An exposed leucine, set on a helix among mostly polar neighbours, marks the binding site on the target, an integron-associated effector binding protein domain-containing protein from Bacillales. The site continues through a loop and onto strands that carry several glutamates. The binder is a helical minibinder of 71 residues. Every structure and every effect on binding described here is computed rather than measured.

Target sequence: MEFKQIKKNFKVVGMKNSGVFADYGNEVPKFAQQFLRRANEIKNSSETEIALYEQKRNDNHLEGQYYVGLIVNGTLNEVPTGMEYIETTQDYVNMRGKISDIGKLHNELLKWADEQGFQRDLESYIVETYHQNENNEEEVEIYLPILL

Starting binder: RSLAERLRAIIEAFKNNKKSERRLILSFARLMNESGAKTDEEFLEALREELDEDEFDEIRSIYEEVIAFFN

This is the structural model for those sequences.
């Protein structure tokens, strides 16, 4: 496993949703499927799926916002109805691994960030990007925003 | 490369299990967008000149089957 600190810019066109954090495991994949049927409407898109997640900040924060979308290769002057253009530039800690291990990857990245003394930015979105490796296996890159 | 040549490569990768249904949809969407086509119908009609009837029918059938999978 390889952990990194990186400053990264993401340009995204996607669909916004909200819901109870506990339901994301069932709801986010359904919403991503709805989005994929409309992927052809997005000008200048890459083939890289991306999700942005509001972080749970305390025990009483039960519902959050998220986006599912595609990375785009430039600023768009218009987006399809029901979609939004989102651009972020932040410092992150990140790692990549098999999507089947995503919960473990999150835990390992959090542990590493804490061990390195990084301060997390809980007010910013967690970013996940989705990839296929050389062996046609599905992988995820996880980006946790940090301060500084 | 022409649109048909790029599409054939994508379909070949899909048939050889080097591209999943999800990746096929994304690749198809990108090609449609780059071609300037606004609908699936416009895109497929633009390809007709480079595809024979059997090849065109096969590609359309694969695409429709994959789209149905995501319903």
């Amino acid at each position: 496993m390889e952990f990194k600190q990186i400053k990264k810019n993401f340009k995204v066109v996607g669909m916004k949703n909200s819901g109870v954090f506990a339901d994301y495991g069932n709801e986010v994949p359904k919403f991503a499927q709805q989005f994929l049927r409309r992927a052809n409407e997005i000008k200048n898109s890459s083939e890289t799926e991306i999700a942005l997640y509001e972080q749970k900040r305390n025990d009483n924060h039960l519902e959050g916002q998220y986006y599912v979308g595609l990375i785009v290769n430039g600023t768009l002057n218009e987006v399809p109805t029901g979609m939004e253009y989102i651009e972020t530039t932040q410092d992150y800690v990140n790692m990549r691994g098999k999507i089947s291990d995503i919960g473990k990857l999150h835990n390992e990245l959090l542990k590493w960030a804490d061990e390195q003394g990084f301060q997390r930015d809980l007010e910013s979105y967690i970013v996940e990007t989705y990839h296929q490796n050389e062996n046609n296996e599905e992988e995820v890159e996880i980006y946790l925003p940090i301060l500084l | 490369r022409s649109l048909a040549e790029r599409l054939r490569a994508i379909i070949e990768a899909f048939k050889n299990n080097k591209k999943s249904e999800r990746r096929l949809i994304l690749s198809f969407a990108r090609l449609m967008n780059e071609s300037g086509a606004k609908t699936d119908e416009e895109f497929l009609e633009a390809l007709r000149e480079e595809l024979d009837e059997d090849e065109f029918d096969e590609i359309r059938s694969i695409y429709e089957e994959v789209i149905a999978f995501f319903n």

The starting binder meets the site mainly through helix 2, with help from the loop before it and the end of helix 4. Substitutions are always in the binder, and target residues are labelled as such. Each variant is made from, and compared with, the best design so far, called the baseline.

R30D puts an aspartate in place of a helix 2 arginine that rests against target E47. The variant ranks far worse and yields no reliable bound arrangement. Replacing a positive charge with a negative one beside a glutamate probably causes repulsion.

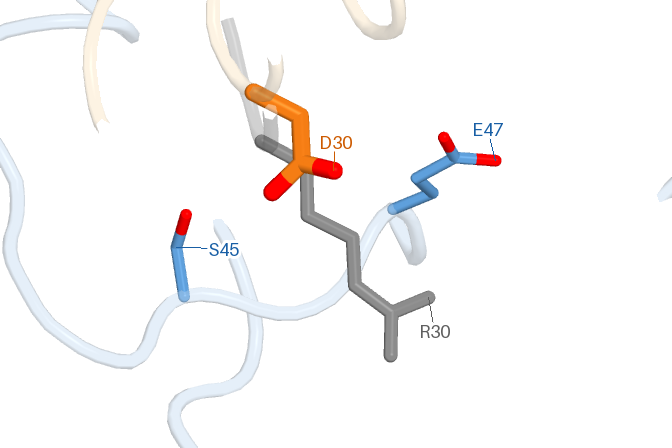
R30D beside target S45 and E47, with the old side chain in gray, the new one in orange and target residues in blue. Here and below, any dashes link polar atoms that lie close in one sampled model; the discussion ignores those that don't recur across predictions.

I25Y changes a helix 2 isoleucine that only grazes target L36. The predicted effect is strongly positive, and this variant becomes the baseline. Y25 packs against target L36 and hydrogen bonds to the backbone of target L36 and R37, suggesting that its long ring carries the hydroxyl to polar groups that isoleucine cannot use. Among other shifts, binder K19 gains a salt bridge with target E47, while binder L26 leaves target L36.

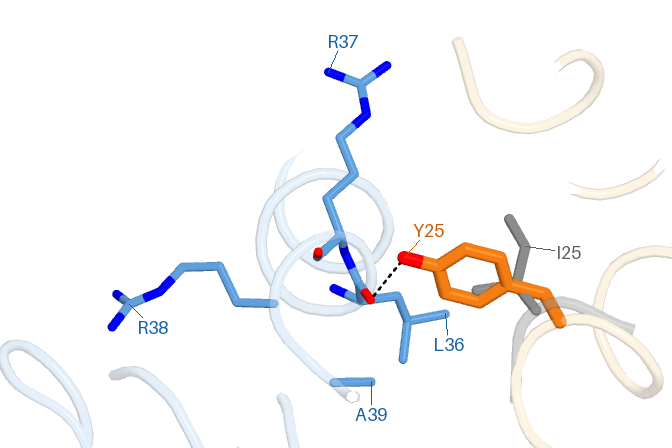
I25Y with target L36, R37, R38 and A39.

R30I+A46I replaces the arginine, now hydrogen bonded to the backbone of target S45, and a helix 3 alanine with no lasting target contact. The pair scores above the baseline and is carried forward. I30 lies against target S45, S46 and E47, whereas I46 stays out of the interface. Nonpolar packing on this loop is a plausible source of the gain, although the two substitutions are not tested apart.

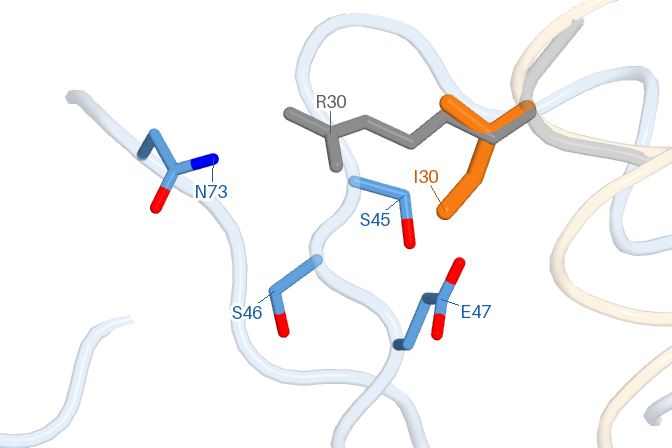
R30I with target S45, S46, E47 and N73.

N17K+A29T alters a loop asparagine that brushes target N136 and a helix 2 alanine seated against target A39 and N40. This is a much poorer predicted binder. The K17 backbone hydrogen bonds to target N136, and T29 keeps the alanine's partners, but binder M32 and N33 each lose an interaction with target N40. The branched threonine may wedge the helices apart, though K17 could also contribute.

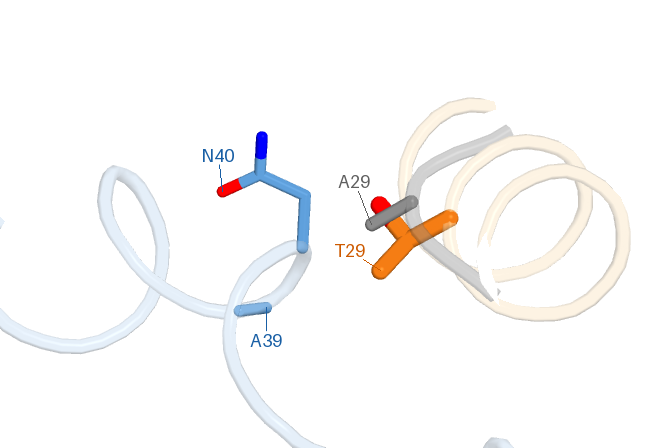
A29T facing target A39 and N40.

N17H+K18E changes the same asparagine and the adjacent lysine, whose backbone hydrogen bonds to target Q132. The variant ranks about level with the baseline and is not kept. H17 still only brushes target N136, and E18 retains the backbone bond. A main-chain contact needs no particular side chain, which may explain why even a charge reversal is tolerated.

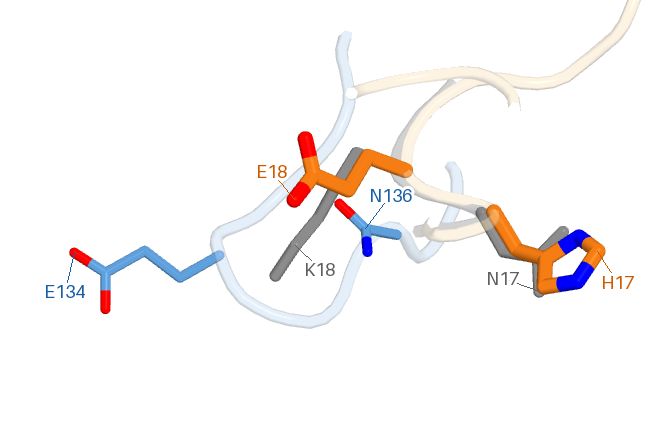
N17H+K18E near target E134 and N136.

Y25T+F69Y exchanges the tyrosine, which now lies against target R37 and bonds to its backbone, along with a helix 4 phenylalanine that skims target Q33. The combination is predicted to impair binding severely, and no dependable complex emerges. Threonine has a hydroxyl but is probably too short to place it where tyrosine does. The share of F69Y is unresolved.

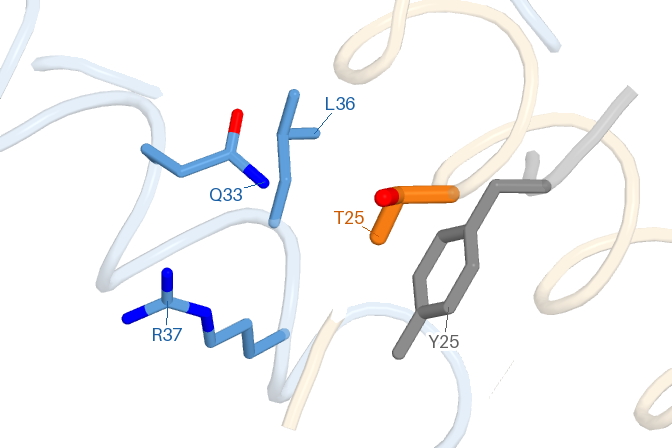
Y25T with target Q33, L36 and R37.

I59V+F70M modifies helix 4, where I59 has no persistent target contact and F70 packs against target Q33, L36 and R37 while its backbone bonds to that arginine. The variant ranks better and becomes the baseline. M70 keeps the backbone bond, adds another to target Q33, and packs against target Q33 and L36; V59 remains outside the interface. A flexible methionine may let the helix end settle more comfortably, but an effect of V59 on the binder's fold cannot be excluded.

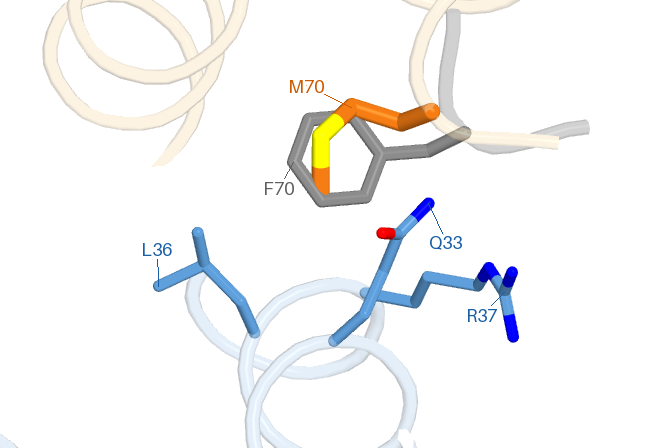
F70M against target Q33, L36 and R37.

S27V removes a helix 2 hydroxyl that hydrogen bonds to target E47. The predicted effect is neutral, and serine stays. V27 packs against the same glutamate, while binder I30 loses touch with target S46. Either the hydrogen bond is worth little or the new packing compensates for it.

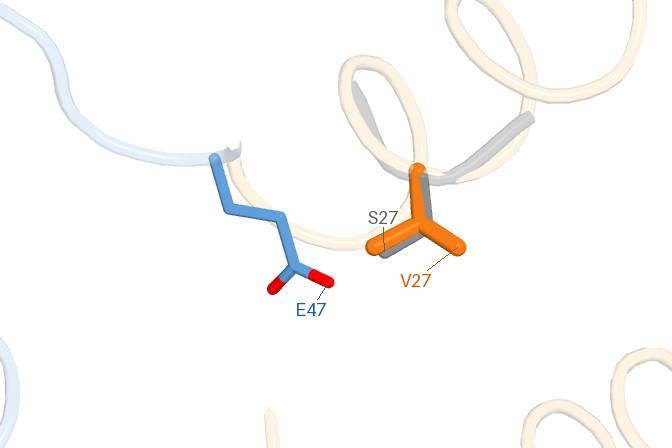
S27V next to target E47.

Y25V+I30H replaces the tyrosine bonded to target R37 and the isoleucine lying along target S45 to E47. It scores far below the baseline. V25 reaches only target L36, and H30 trades the loop packing for a hydrogen bond to the backbone of target S45. Binder M70 also loses its hold on target Q33. Both positions return to contacts like those of earlier, lower-ranked designs, so both may contribute.

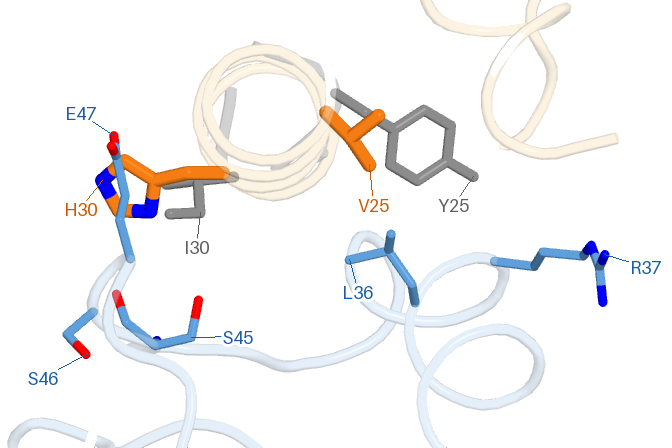
Y25V+I30H with target L36, R37, S45, S46 and E47.

K19R+R22Y involves residues that form salt bridges: loop K19 pairs with target E47, and R22 of helix 2 pairs with target E49 while leaning on target L36. The predicted effect is strongly negative. R19 preserves its bridge, whereas Y22 packs against target L36 and E49 and offers the glutamate only an uncharged hydrogen bond. The lost charge pair at position 22 is the likelier cause, though it is not isolated.

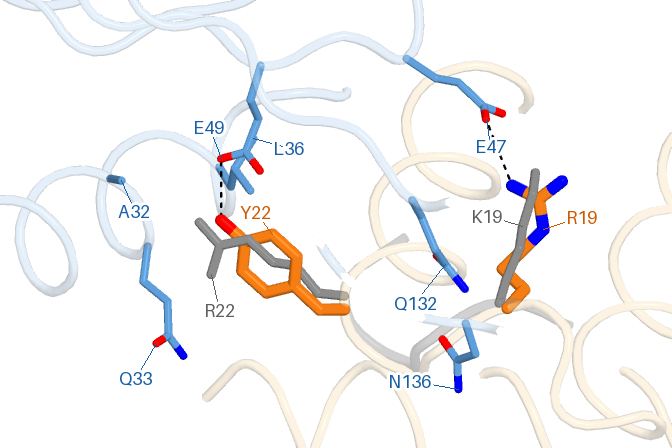
K19R+R22Y among target residues including L36, E47 and E49.

S20L+A29I enlarges a loop serine in marginal contact with target Q132 and E138, and the alanine facing target A39 and N40. The variant ranks far worse. With no trustworthy placement on the target, there are no new contacts to interpret. Crowding at position 29 would agree with the threonine variant, but L20 may also matter.

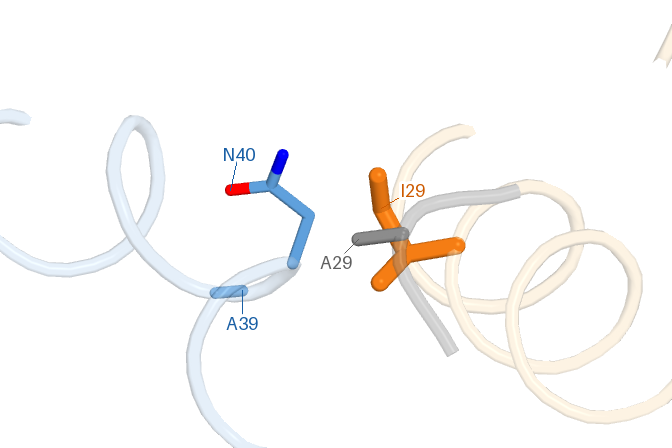
A29I facing target A39 and N40.

R22N+A29T shortens the arginine paired with target E49 and again changes the alanine against target A39 and N40. A much poorer predicted binder results. N22 touches target L36 and hydrogen bonds to target Q33 but forms no salt bridge, and T29 contacts only target N40. Binder Y25 comes away from target R37, and binder K19 from target E47. Lost charge and added bulk may together displace helix 2.

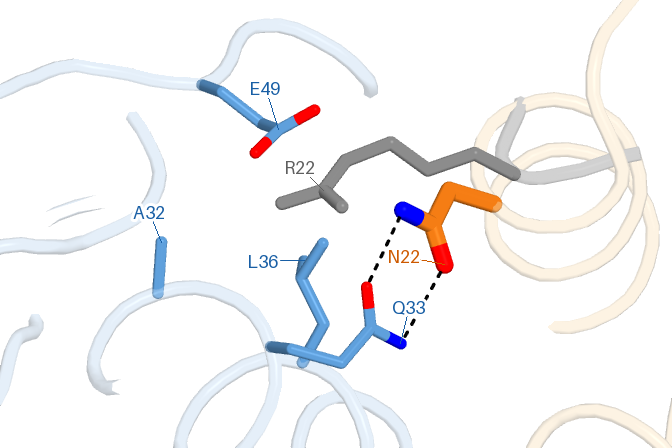
R22N with target A32, Q33, L36 and E49.

K18E+Y25R changes the lysine whose backbone bonds to target Q132 and the tyrosine held against target R37. The pair scores far below the baseline. R25 still packs against target R37 but makes no backbone hydrogen bond, and E18 only skims target Q132 and N136. Since K18E is tolerated alongside N17H, suspicion falls on R25, which gives up the ring and hydroxyl and brings a positive charge to another arginine.

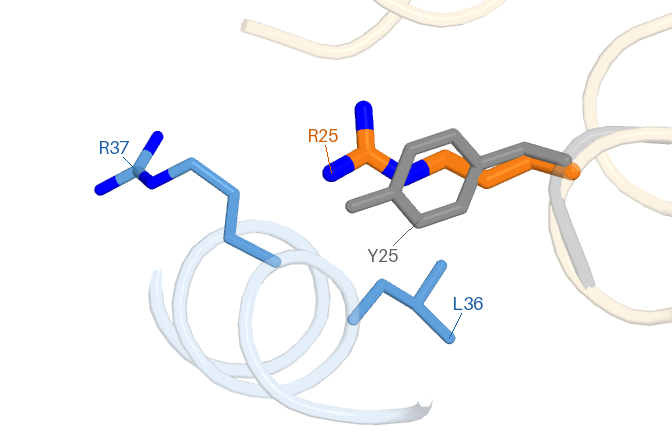
Y25R beside target L36 and R37.

L26R introduces a positive charge where a helix 2 leucine nestles against target E47 and L70. It is predicted to impair binding. R26 forms a salt bridge with target E49, bonds to the backbone of target E47 and packs against target L36 and E47, yet it no longer meets target L70. The new polar interactions apparently do not repay the loss of hydrophobic contact and the cost of taking a charge out of water.

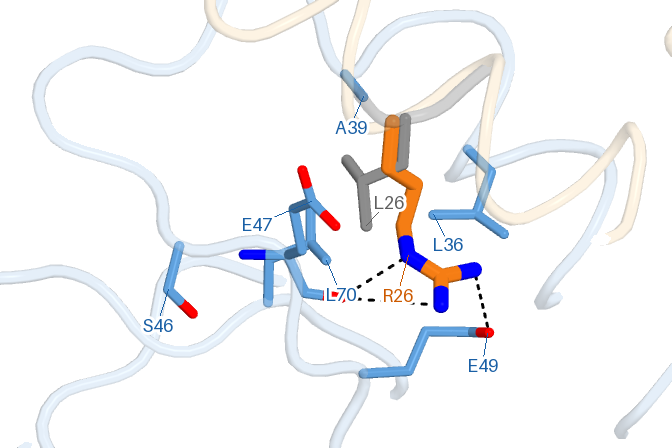
L26R among target residues including L36, E47, E49 and L70.

L26E places the opposite charge on the same spot, against target E47 and L70. This variant ranks far worse than the baseline. E26 packs against target L36 and E49, loses target L70, and sets its carboxylate close to that of target E49. Repulsion on top of lost hydrophobic packing would explain why glutamate costs more than arginine.

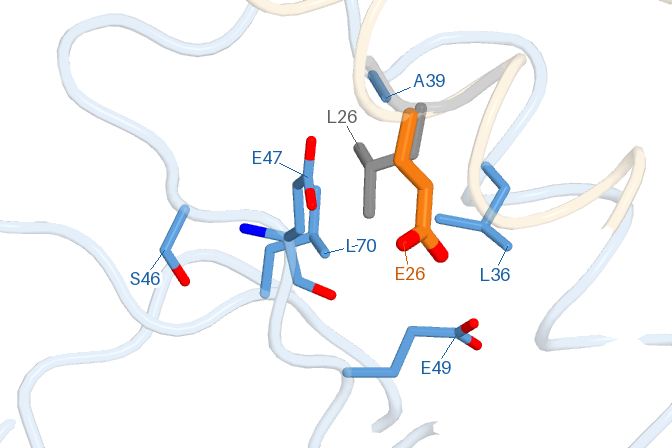
L26E among target residues including L36, E47, E49 and L70.

A29V+F69Y alters the alanine against target A39 and N40 and the phenylalanine at the edge of target Q33. The predicted effect is negative and large. Both new residues keep the old partners, but binder M32 and N33 lose interactions with target N40, as in N17K+A29T. Valine and threonine share a shape, so bulk seems a likelier problem than polarity. Neither A29V nor F69Y is tested alone, however.

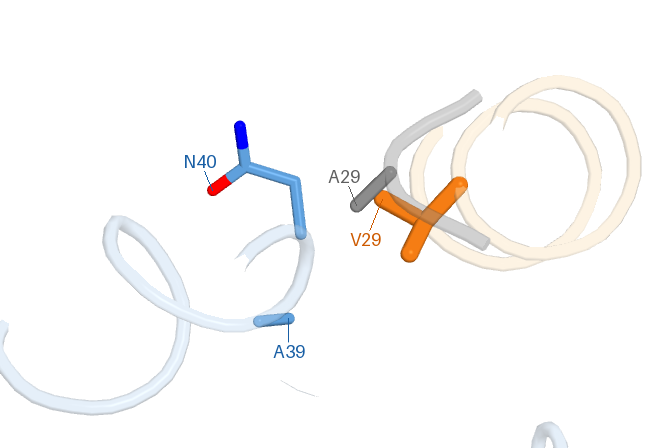
A29V facing target A39 and N40.

R23K+N33R acts on both ends of helix 2. R23 packs against target H131 and Q132, bonds to the histidine's backbone and pairs with target E138, while N33 touches target N40 and bonds to its backbone. The variant is predicted to impair binding greatly. K23 keeps target Q132 and bonds to the backbone of target E47 but abandons target H131 and E138. R33 spreads over target N40, I42 and K43 without the hydrogen bond. Lysine probably cannot reproduce the reach and bonding geometry of arginine, though either substitution could be responsible.

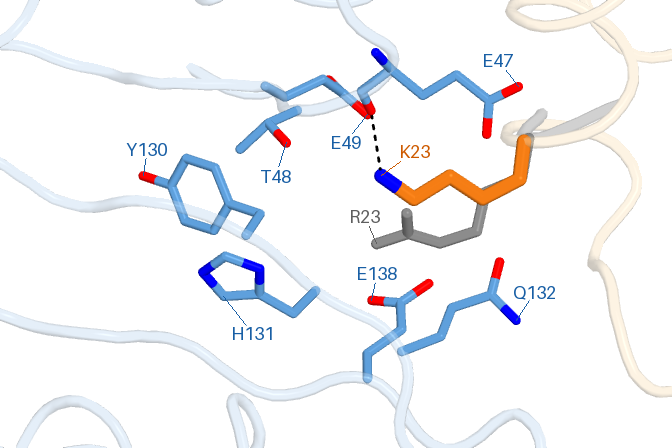
R23K with target residues including E47, H131, Q132 and E138.

The best design overall is I25Y+R30I+A46I+I59V+F70M, which ranks far better than the starting binder and has a confidently predicted interface.

Final binder: RSLAERLRAIIEAFKNNKKSERRLYLSFAILMNESGAKTDEEFLEILREELDEDEFDEVRSIYEEVIAFMN

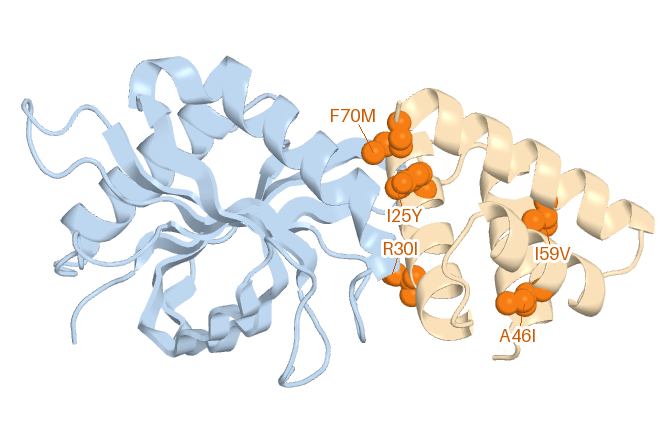
The final complex, with the target in pale blue, the binder in pale orange and side chains that differ from the start as orange spheres.

The predictions favor a binder whose helix 2 combines close packing with positive charges directed at the target's glutamates. The clearest preferences, supported by single substitutions, are a tyrosine at position 25 that reaches the backbone of target R37 and a hydrophobic leucine at 26 against target L70. Paired substitutions suggest, less firmly, a small alanine at 29 against target A39 and N40, isoleucine at 30 along target S45 to E47, and methionine at 70 against target Q33 and L36. They also support keeping arginines at 22 and 23 for target E49 and E138, and asparagine at 33 for target N40. Positions 17, 18 and 27 appear more tolerant.

The changes to avoid, on the same predicted evidence, are an acid at 30, either charge at 26, branched side chains at 29, and short or positively charged replacements for the tyrosine at 25. An added salt bridge or hydrogen bond is not favored when it comes at the expense of well-fitted nonpolar packing.